The target was the phage tail tube protein from Xanthobacter autotrophicus.

Target sequence: MAKPTTFRGTSLLIKLGDGATPTEAFDFPCGLTTNGLNRSGETNDVTVPDCDDPDAPAWTEREVSTMSWEASGSGILAAESVEVWDDWFSSGIAKNVQVDVGSVGTGRRYTGRALLTSYNITGERGQKVTVEVTISGDGELVAADLT

Starting minibinder sequence: SYLAYFDQQMKLAEVYLKNIEQKGISQERVDAFEELLERVAKRFKEAVEEAEEEGDPDLEKLKKQLKKFKKMRKEMMKMIKMMRKMLAAQ

Co-folded model of the target and the binder:
């Protein structure tokens, strides 16, 4: 019985850039406990002959040439994160975002620019304030190995 | 597909315009809005050219979507021109 290699849910992290130059720092906003990344893209067809079987039909390989992407996060609204979310939402402009999936050596880092398009805060009597964010990509999302 | 991608890009352009309407005109917001429109226009042209070369069965749908985008972009560029005049008058 073969088990697939999987990632733990706690190893999907959204990190926000601080906009600093020349070196930008990326930090995980405190409080987000459930995160997601959704990627959608157009592909260019690339026909690749099968060198091992010249009688086989040519392979069509798709290469993503442009991409729409969206990240989401939810959890508890931490006091130390309120300003970051408020300032970003109020700015109405894109911020650099990293989404890390997995660990160094086996994981991936996705980097792109994005707007904060939804910032929902919900409170219930006797409970901690919760937050939900939707981060809408503006431009390409570039993938690299997590180092 | 190209069709879904360009629908999403046109929605993103509307988000930028809404942000300017709600949060105010600024050089940075207007620059980002115009940059998106230029990038989408360039990519749309490339996508139509690729669809023509490859004989994409969705070519006619893509051309129809491009006409919709051109109309939207024309109106949005008029707004950008006015907003830039307002910024320059400061």

All structures and changes in binding described here were predicted by computer, not measured at the bench.

## Variant 1: positions 2, 23 and 36

With Y2→W, K23→T and L36→I, the binder ranked far worse than the starting design. Originally, K23 on its first helix had hydrogen-bonded to the backbone of target F89 and rested against target S90. Binder L36, on the second helix, had grazed target D138, while Y2 had no lasting contact.

The variant could not be placed reliably on the target, so its new contacts were unknown. Threonine and isoleucine branch close to the backbone and suit helices less well than lysine and leucine, which may have contributed.

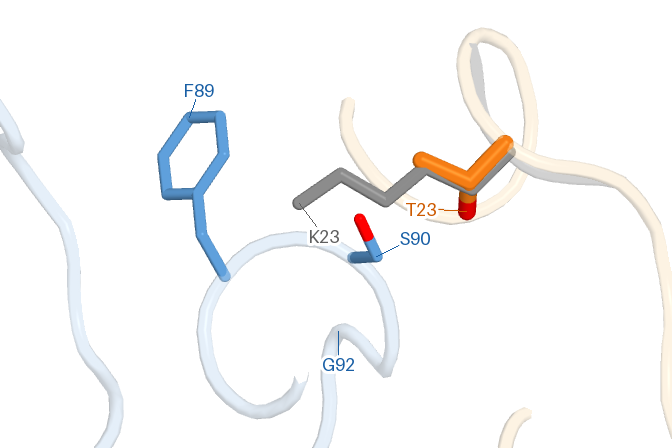
K23→T overlaid on the earlier pose, with the old side chain in gray, the new one in orange and target F89, S90 and G92 in blue. Throughout, dashed lines are the polar contacts of just the one model drawn; some don't hold up in repeat predictions, and the text doesn't count them.

## Variant 2: positions 12, 23, 28 and 50

L12→F, K23→L, E28→L and E50→R together came out far behind the starting design in the prediction. Besides altering K23, they put a bulky ring where binder L12 had met target D138, and removed the second-helix glutamate that lay against target I93. Binder E50 had been outside the interface. With no dependable pose and several contacts edited at once, the cause stayed open.

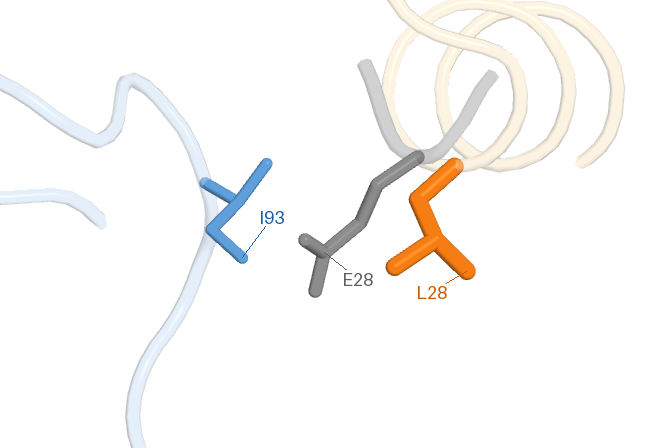
E28→L beside target I93, superimposed on the earlier pose.

## Variant 3: positions 1, 12, 16 and 36

The combination of S1→H, L12→H, Y16→T and L36→N was predicted to be severely damaging. Binder S1 had only brushed target E42, but L12, Y16 and L36 had all gathered around target D138. Y16, on the first helix, had hydrogen-bonded to that aspartate while also leaning on target L115.

Tyrosine suits such a mixed patch, offering a ring to the leucine and a hydroxyl to the acid. Threonine was probably too short to do both jobs, though no convincing complex emerged to show it.

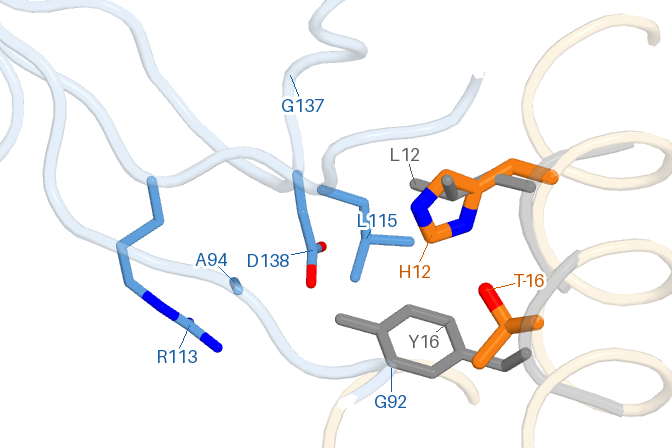
L12→H and Y16→T on the earlier pose, near target R113, L115 and D138.

## Variant 4: positions 2, 5 and 54

Y2→E, Y5→M and E54→D were predicted to be tolerated, leaving the starting sequence as the best design so far. On the first helix, Y5 had sat against target T66 and M67. Methionine met target M67 and S68 instead, and as the binder shifted, its R43 also reached M67. A flexible, nonpolar side chain could apparently stand in for the ring. Binder positions 2 and 54 made no consistent contact before or after.

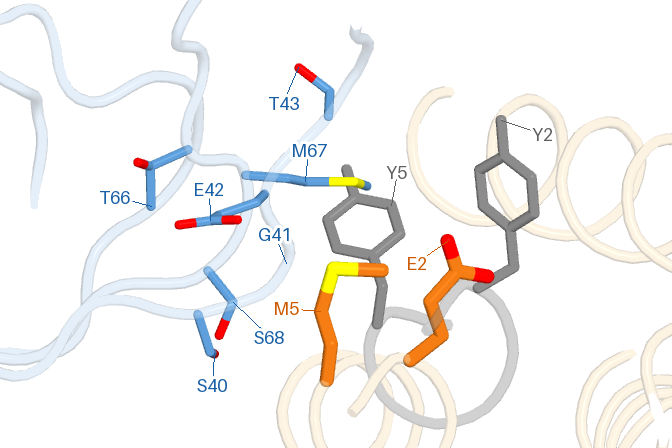
Y5→M and Y2→E, with target E42, T66, M67 and S68.

## Variant 5: positions 3, 5, 16 and 39

After L3→V, Y5→F, Y16→D and R39→A, predicted affinity decreased sharply. Binder L3 had no regular partner, and phenylalanine preserved a ring at position 5. The other edits looked more disruptive: target D138 lost both its hydrogen-bond partner Y16 and its salt-bridge partner R39, from the second helix. An aspartate at position 16 would also be expected to repel D138, although there was no trustworthy pose to check this against.

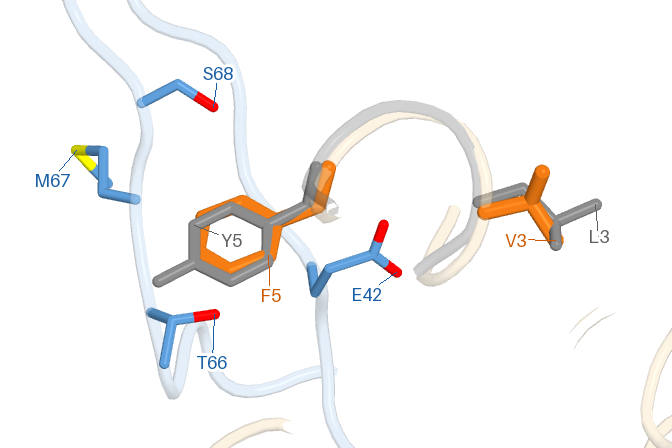
Y5→F and L3→V laid over the earlier pose, with target E42, T66, M67 and S68.

## Variant 6: positions 4, 5 and 50

A4→L, Y5→M and E50→D ranked about level with the starting design and were not kept. The new L4 just reached target S40, M5 again settled against target M67 and S68, and binder position 50 stayed out of contact. In the shifted pose, binder Q9 hydrogen-bonded to the backbone of target M67, which binder R43 also touched. These added contacts did not translate into a better ranking.

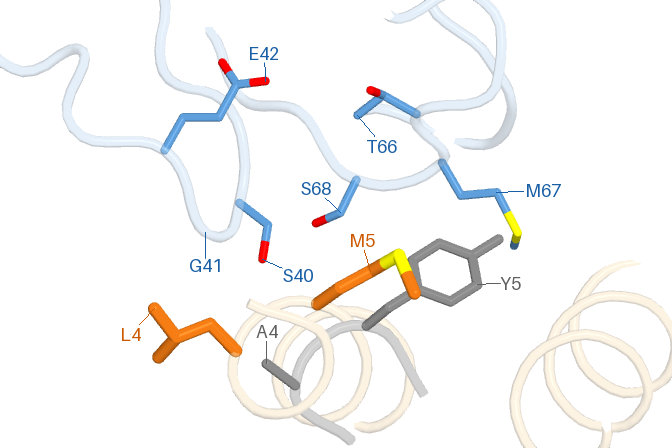
Y5→M and A4→L near target S40, M67 and S68.

## Variant 7: position 23

On its own, K23→L left predicted affinity essentially unchanged, and the starting design stayed in place. Leucine gave up the hydrogen bond to the backbone of target F89 but still lay against target S90. Elsewhere, binder V15 picked up target L115 and T117, and binder Y5 traded target T66 for S68.

The lysine's hydrogen bond therefore seemed dispensable, or at least replaceable by other contacts. This edit alone could not account for variant 2.

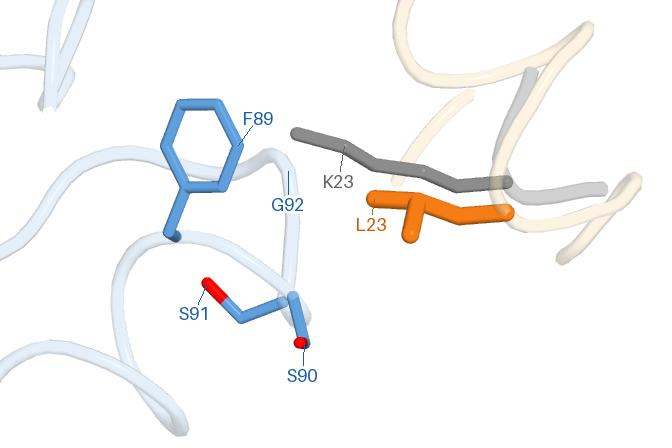
K23→L beside target F89, S90, S91 and G92.

## Variant 8: positions 47, 56, 83 and 86

A47→I, D56→H, M83→W and M86→Q came out ahead in the prediction, and all were carried forward in the best design so far. Of the edited residues, only H56, in a loop, reached the target, lightly touching E42. Position 47 on the second helix and positions 83 and 86 on the third stayed off the interface.

The pose shifted, bringing binder V15 against target T117. Removing a negative charge near target E42 may have helped, as might altered packing among the binder's helices, but no edit was tested separately.

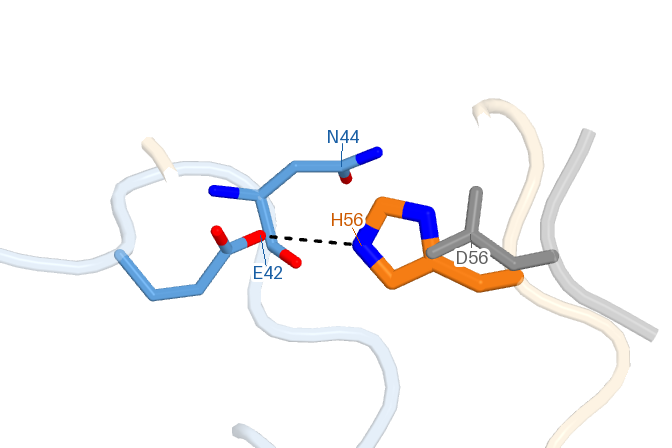
D56→H with target E42 and N44.

## Variant 9: positions 29, 43 and 54

R29→Y, R43→F and E54→F, all on the second helix, ranked far worse than the best design so far. Binder R29 had hydrogen-bonded to the backbone of target S90 and S91, R43 had skimmed target S65 and T66, and E54 had no stable contact.

Arginine can donate hydrogen bonds to neighboring backbone carbonyls in a way tyrosine cannot match. Losing R29 was thus a plausible cause, but the variant's placement was too uncertain to confirm it.

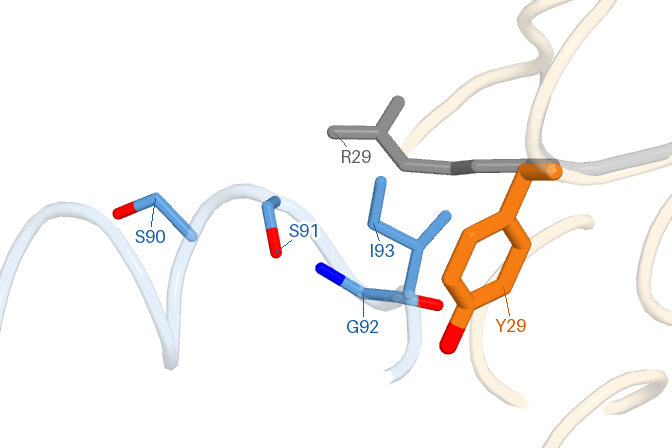
R29→Y mapped onto the earlier pose, next to target S90, S91, G92 and I93.

## Variant 10: position 54

E54→V made no appreciable difference to the prediction and was not retained. Neither glutamate nor valine engaged the target from this spot on the second helix. Losing the charge here was therefore unlikely to explain variant 9, which pointed more toward its arginine edits.

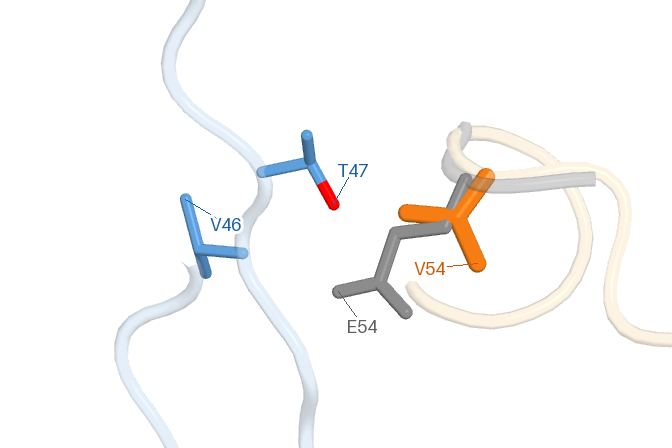
E54→V with target V46 and T47.

## Variant 11: positions 2, 5, 8 and 16

Y2→I, Y5→F, Q8→L and Y16→W brought a large decrease in predicted affinity. In the best design so far, these first-helix residues all touched the target: Y2 at E42, Y5 along T66 to S68, Q8 at S68, and Y16 at L115 and D138.

The edits made this face greasier, and no well-defined complex resulted. Tryptophan is aromatic, but it is larger than tyrosine and donates its hydrogen bond from a different place, so it may have fitted poorly beside target D138.

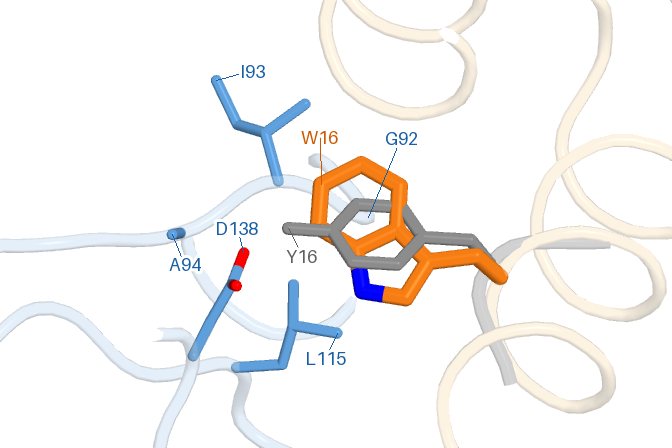
Y16→W overlaid on the earlier pose, among target I93, A94, L115 and D138.

## Variant 12: positions 2, 16 and 23

The variant carrying Y2→D, Y16→H and K23→Q fell far behind in the prediction. It had no reliable binding pose, leaving only the old contacts as clues. Aspartate put a negative charge where Y2 had touched the acidic target E42, and histidine may have been too short to reproduce Y16's bond to target D138. Binder K23's bond to target F89 was a weaker suspect, since variant 7 had managed without it.

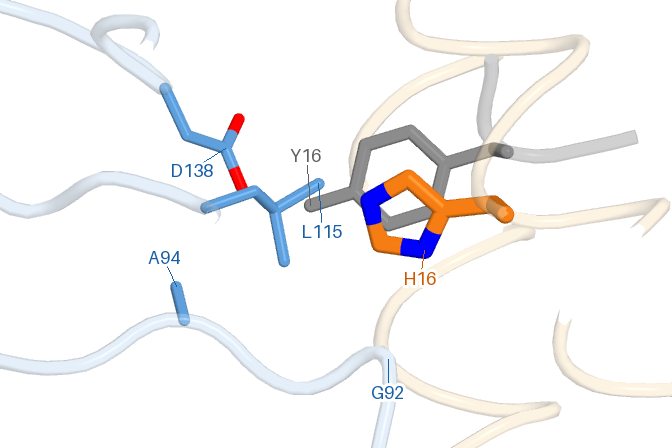
Y16→H with target G92, A94, L115 and D138.

## Variant 13: position 35

The single edit E35→D was predicted to be advantageous and became part of the best design so far. It shortened a second-helix side chain by one carbon while keeping its charge. Neither residue made sustained contact with the target, so the contacts did not explain the gain.

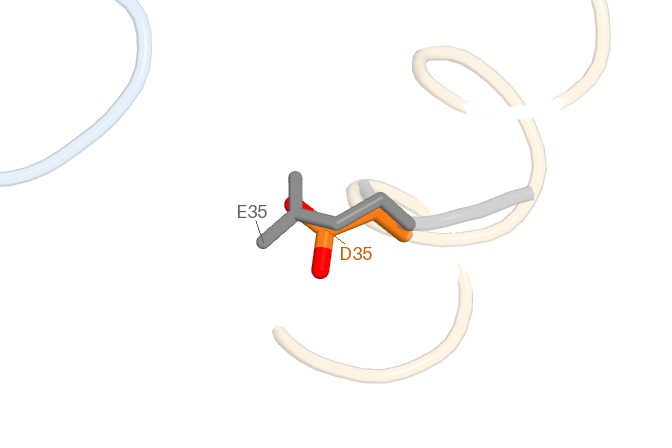
E35→D, with no target residue near enough to be drawn.

## Variant 14: positions 18, 36 and 79

K18→Q, L36→H and M79→K ranked better, and this variant took over as the best design so far. Where leucine had only grazed target D138, H36 pressed against it and formed a hydrogen bond. Binder positions 18 and 79 remained out of contact.

Along the first helix, Y5 gained contact with target G139, while Q8 and Q9 hydrogen-bonded to the backbone of target W69 and G137, respectively. Binder N19 lost its bond to the backbone of target G92. Histidine's polar ring seemed a good match for the aspartate, but its contribution could not be separated from the accompanying edits.

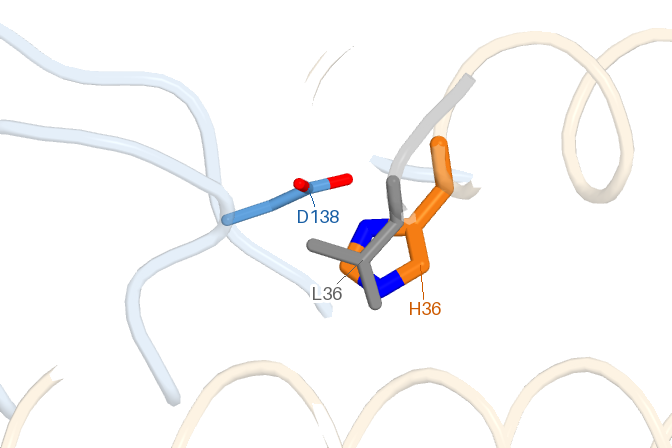
L36→H beside target D138.

## Variant 15: positions 5, 16 and 23

Together, Y5→V, Y16→N and K23→Y were predicted to be highly damaging. Binder Y5 had by now spanned target M67, G139 and E140, Y16 still joined target L115 and D138, and K23 met target F89 and S90. No credible pose was found after the edits. Valine and asparagine probably lacked the reach of the tyrosines they replaced, and the new ring at position 23 could have added to the problem.

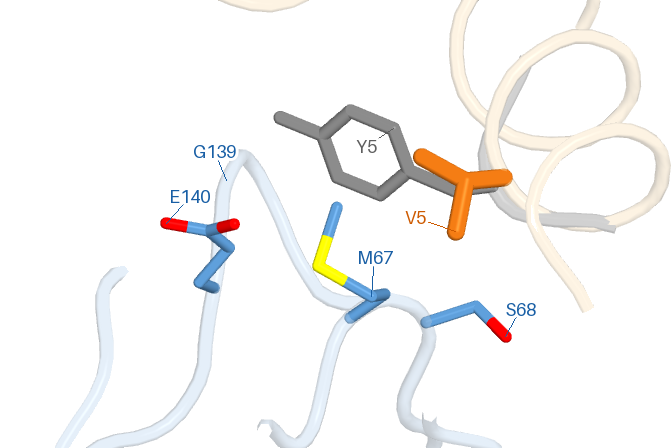
Y5→V set on the earlier pose, with target M67, S68, G139 and E140.

## Variant 16: positions 2, 12, 15 and 39

With Y2→G, L12→E, V15→L and R39→Y, predicted affinity dropped steeply. Glycine removed the ring that had covered target E42 and M67. Binder L12 and V15 had both touched target L115, and L12 also adjoined target D138, an unfavorable neighbor for glutamate.

Replacing binder R39 removed a positive charge close to target R113, but sacrificed the salt bridge to D138. The variant could not be positioned with confidence, so a charge mismatch around D138 remained only a reasonable guess.

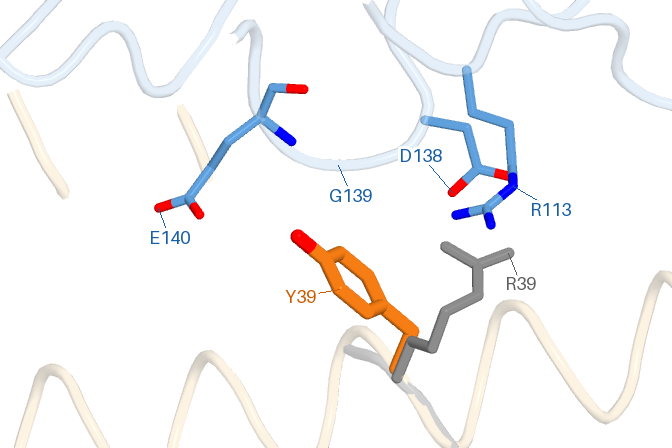
R39→Y superimposed on the earlier pose, near target R113, D138, G139 and E140.

## Variant 17: position 1

S1→H was neutral in the prediction and was not adopted. At the binder's tip, S1 had used its backbone to hydrogen-bond to target S40, whereas histidine rested against target G41. The exchange at this edge of the interface appeared to be roughly even.

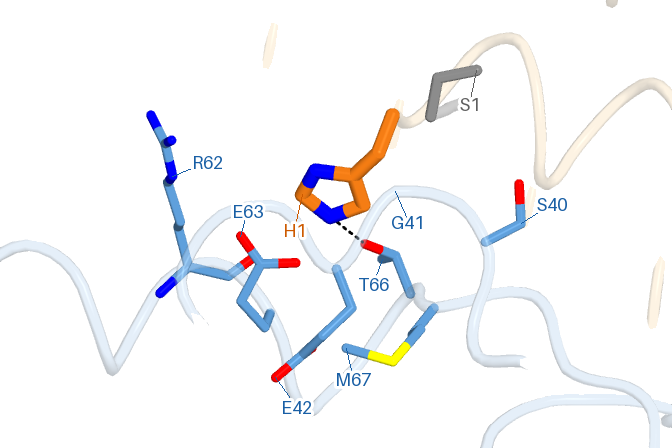
S1→H with target S40, G41 and E42.

## What this target wants from a binder

The best design overall was variant 14, which ranked far better than the start and had a confidently predicted interface. It carried K18→Q, E35→D, L36→H, A47→I, D56→H, M79→K, M83→W and M86→Q.

Final sequence: SYLAYFDQQMKLAEVYLQNIEQKGISQERVDAFEDHLERVAKRFKEIVEEAEEEGHPDLEKLKKQLKKFKKMRKEMMKKIKMWRKQLAAQ

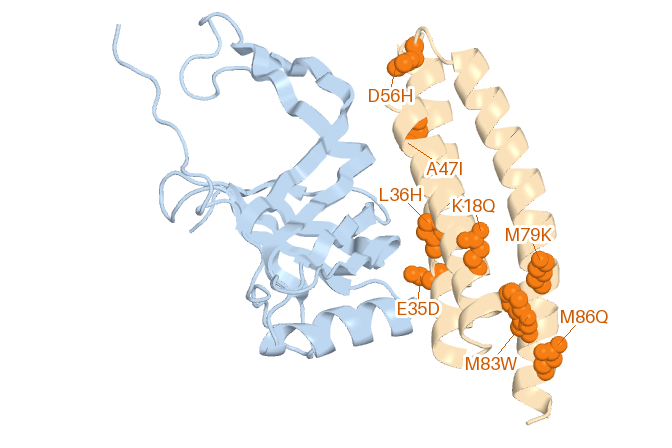
The final complex, with the target in pale blue, the binder in pale orange and side chains that differ from the start as orange spheres.

The predictions favored surrounding target D138 with hydrogen-bond donors and positive charge, supplied by binder Y16, H36 and R39, while nonpolar L12 and V15 covered target L115. Every variant that replaced L12, Y16 or R39 ranked far worse, though always alongside other edits. At position 36, histidine appeared in an improved variant, while isoleucine and asparagine appeared in much poorer ones.

Around this center, the favored design used long polar side chains at Q8, Q9 and R29 to reach the target's backbone, and paired binder R43 with target E140. Binder position 5 accepted tyrosine or methionine against target M67, and position 23 accepted lysine or leucine. Edits away from the interface also mattered, as E35→D showed.

The predictions argued against placing acids near target D138, exchanging binder Y16 for either a smaller residue or tryptophan, and trading the interface arginines for aromatic rings.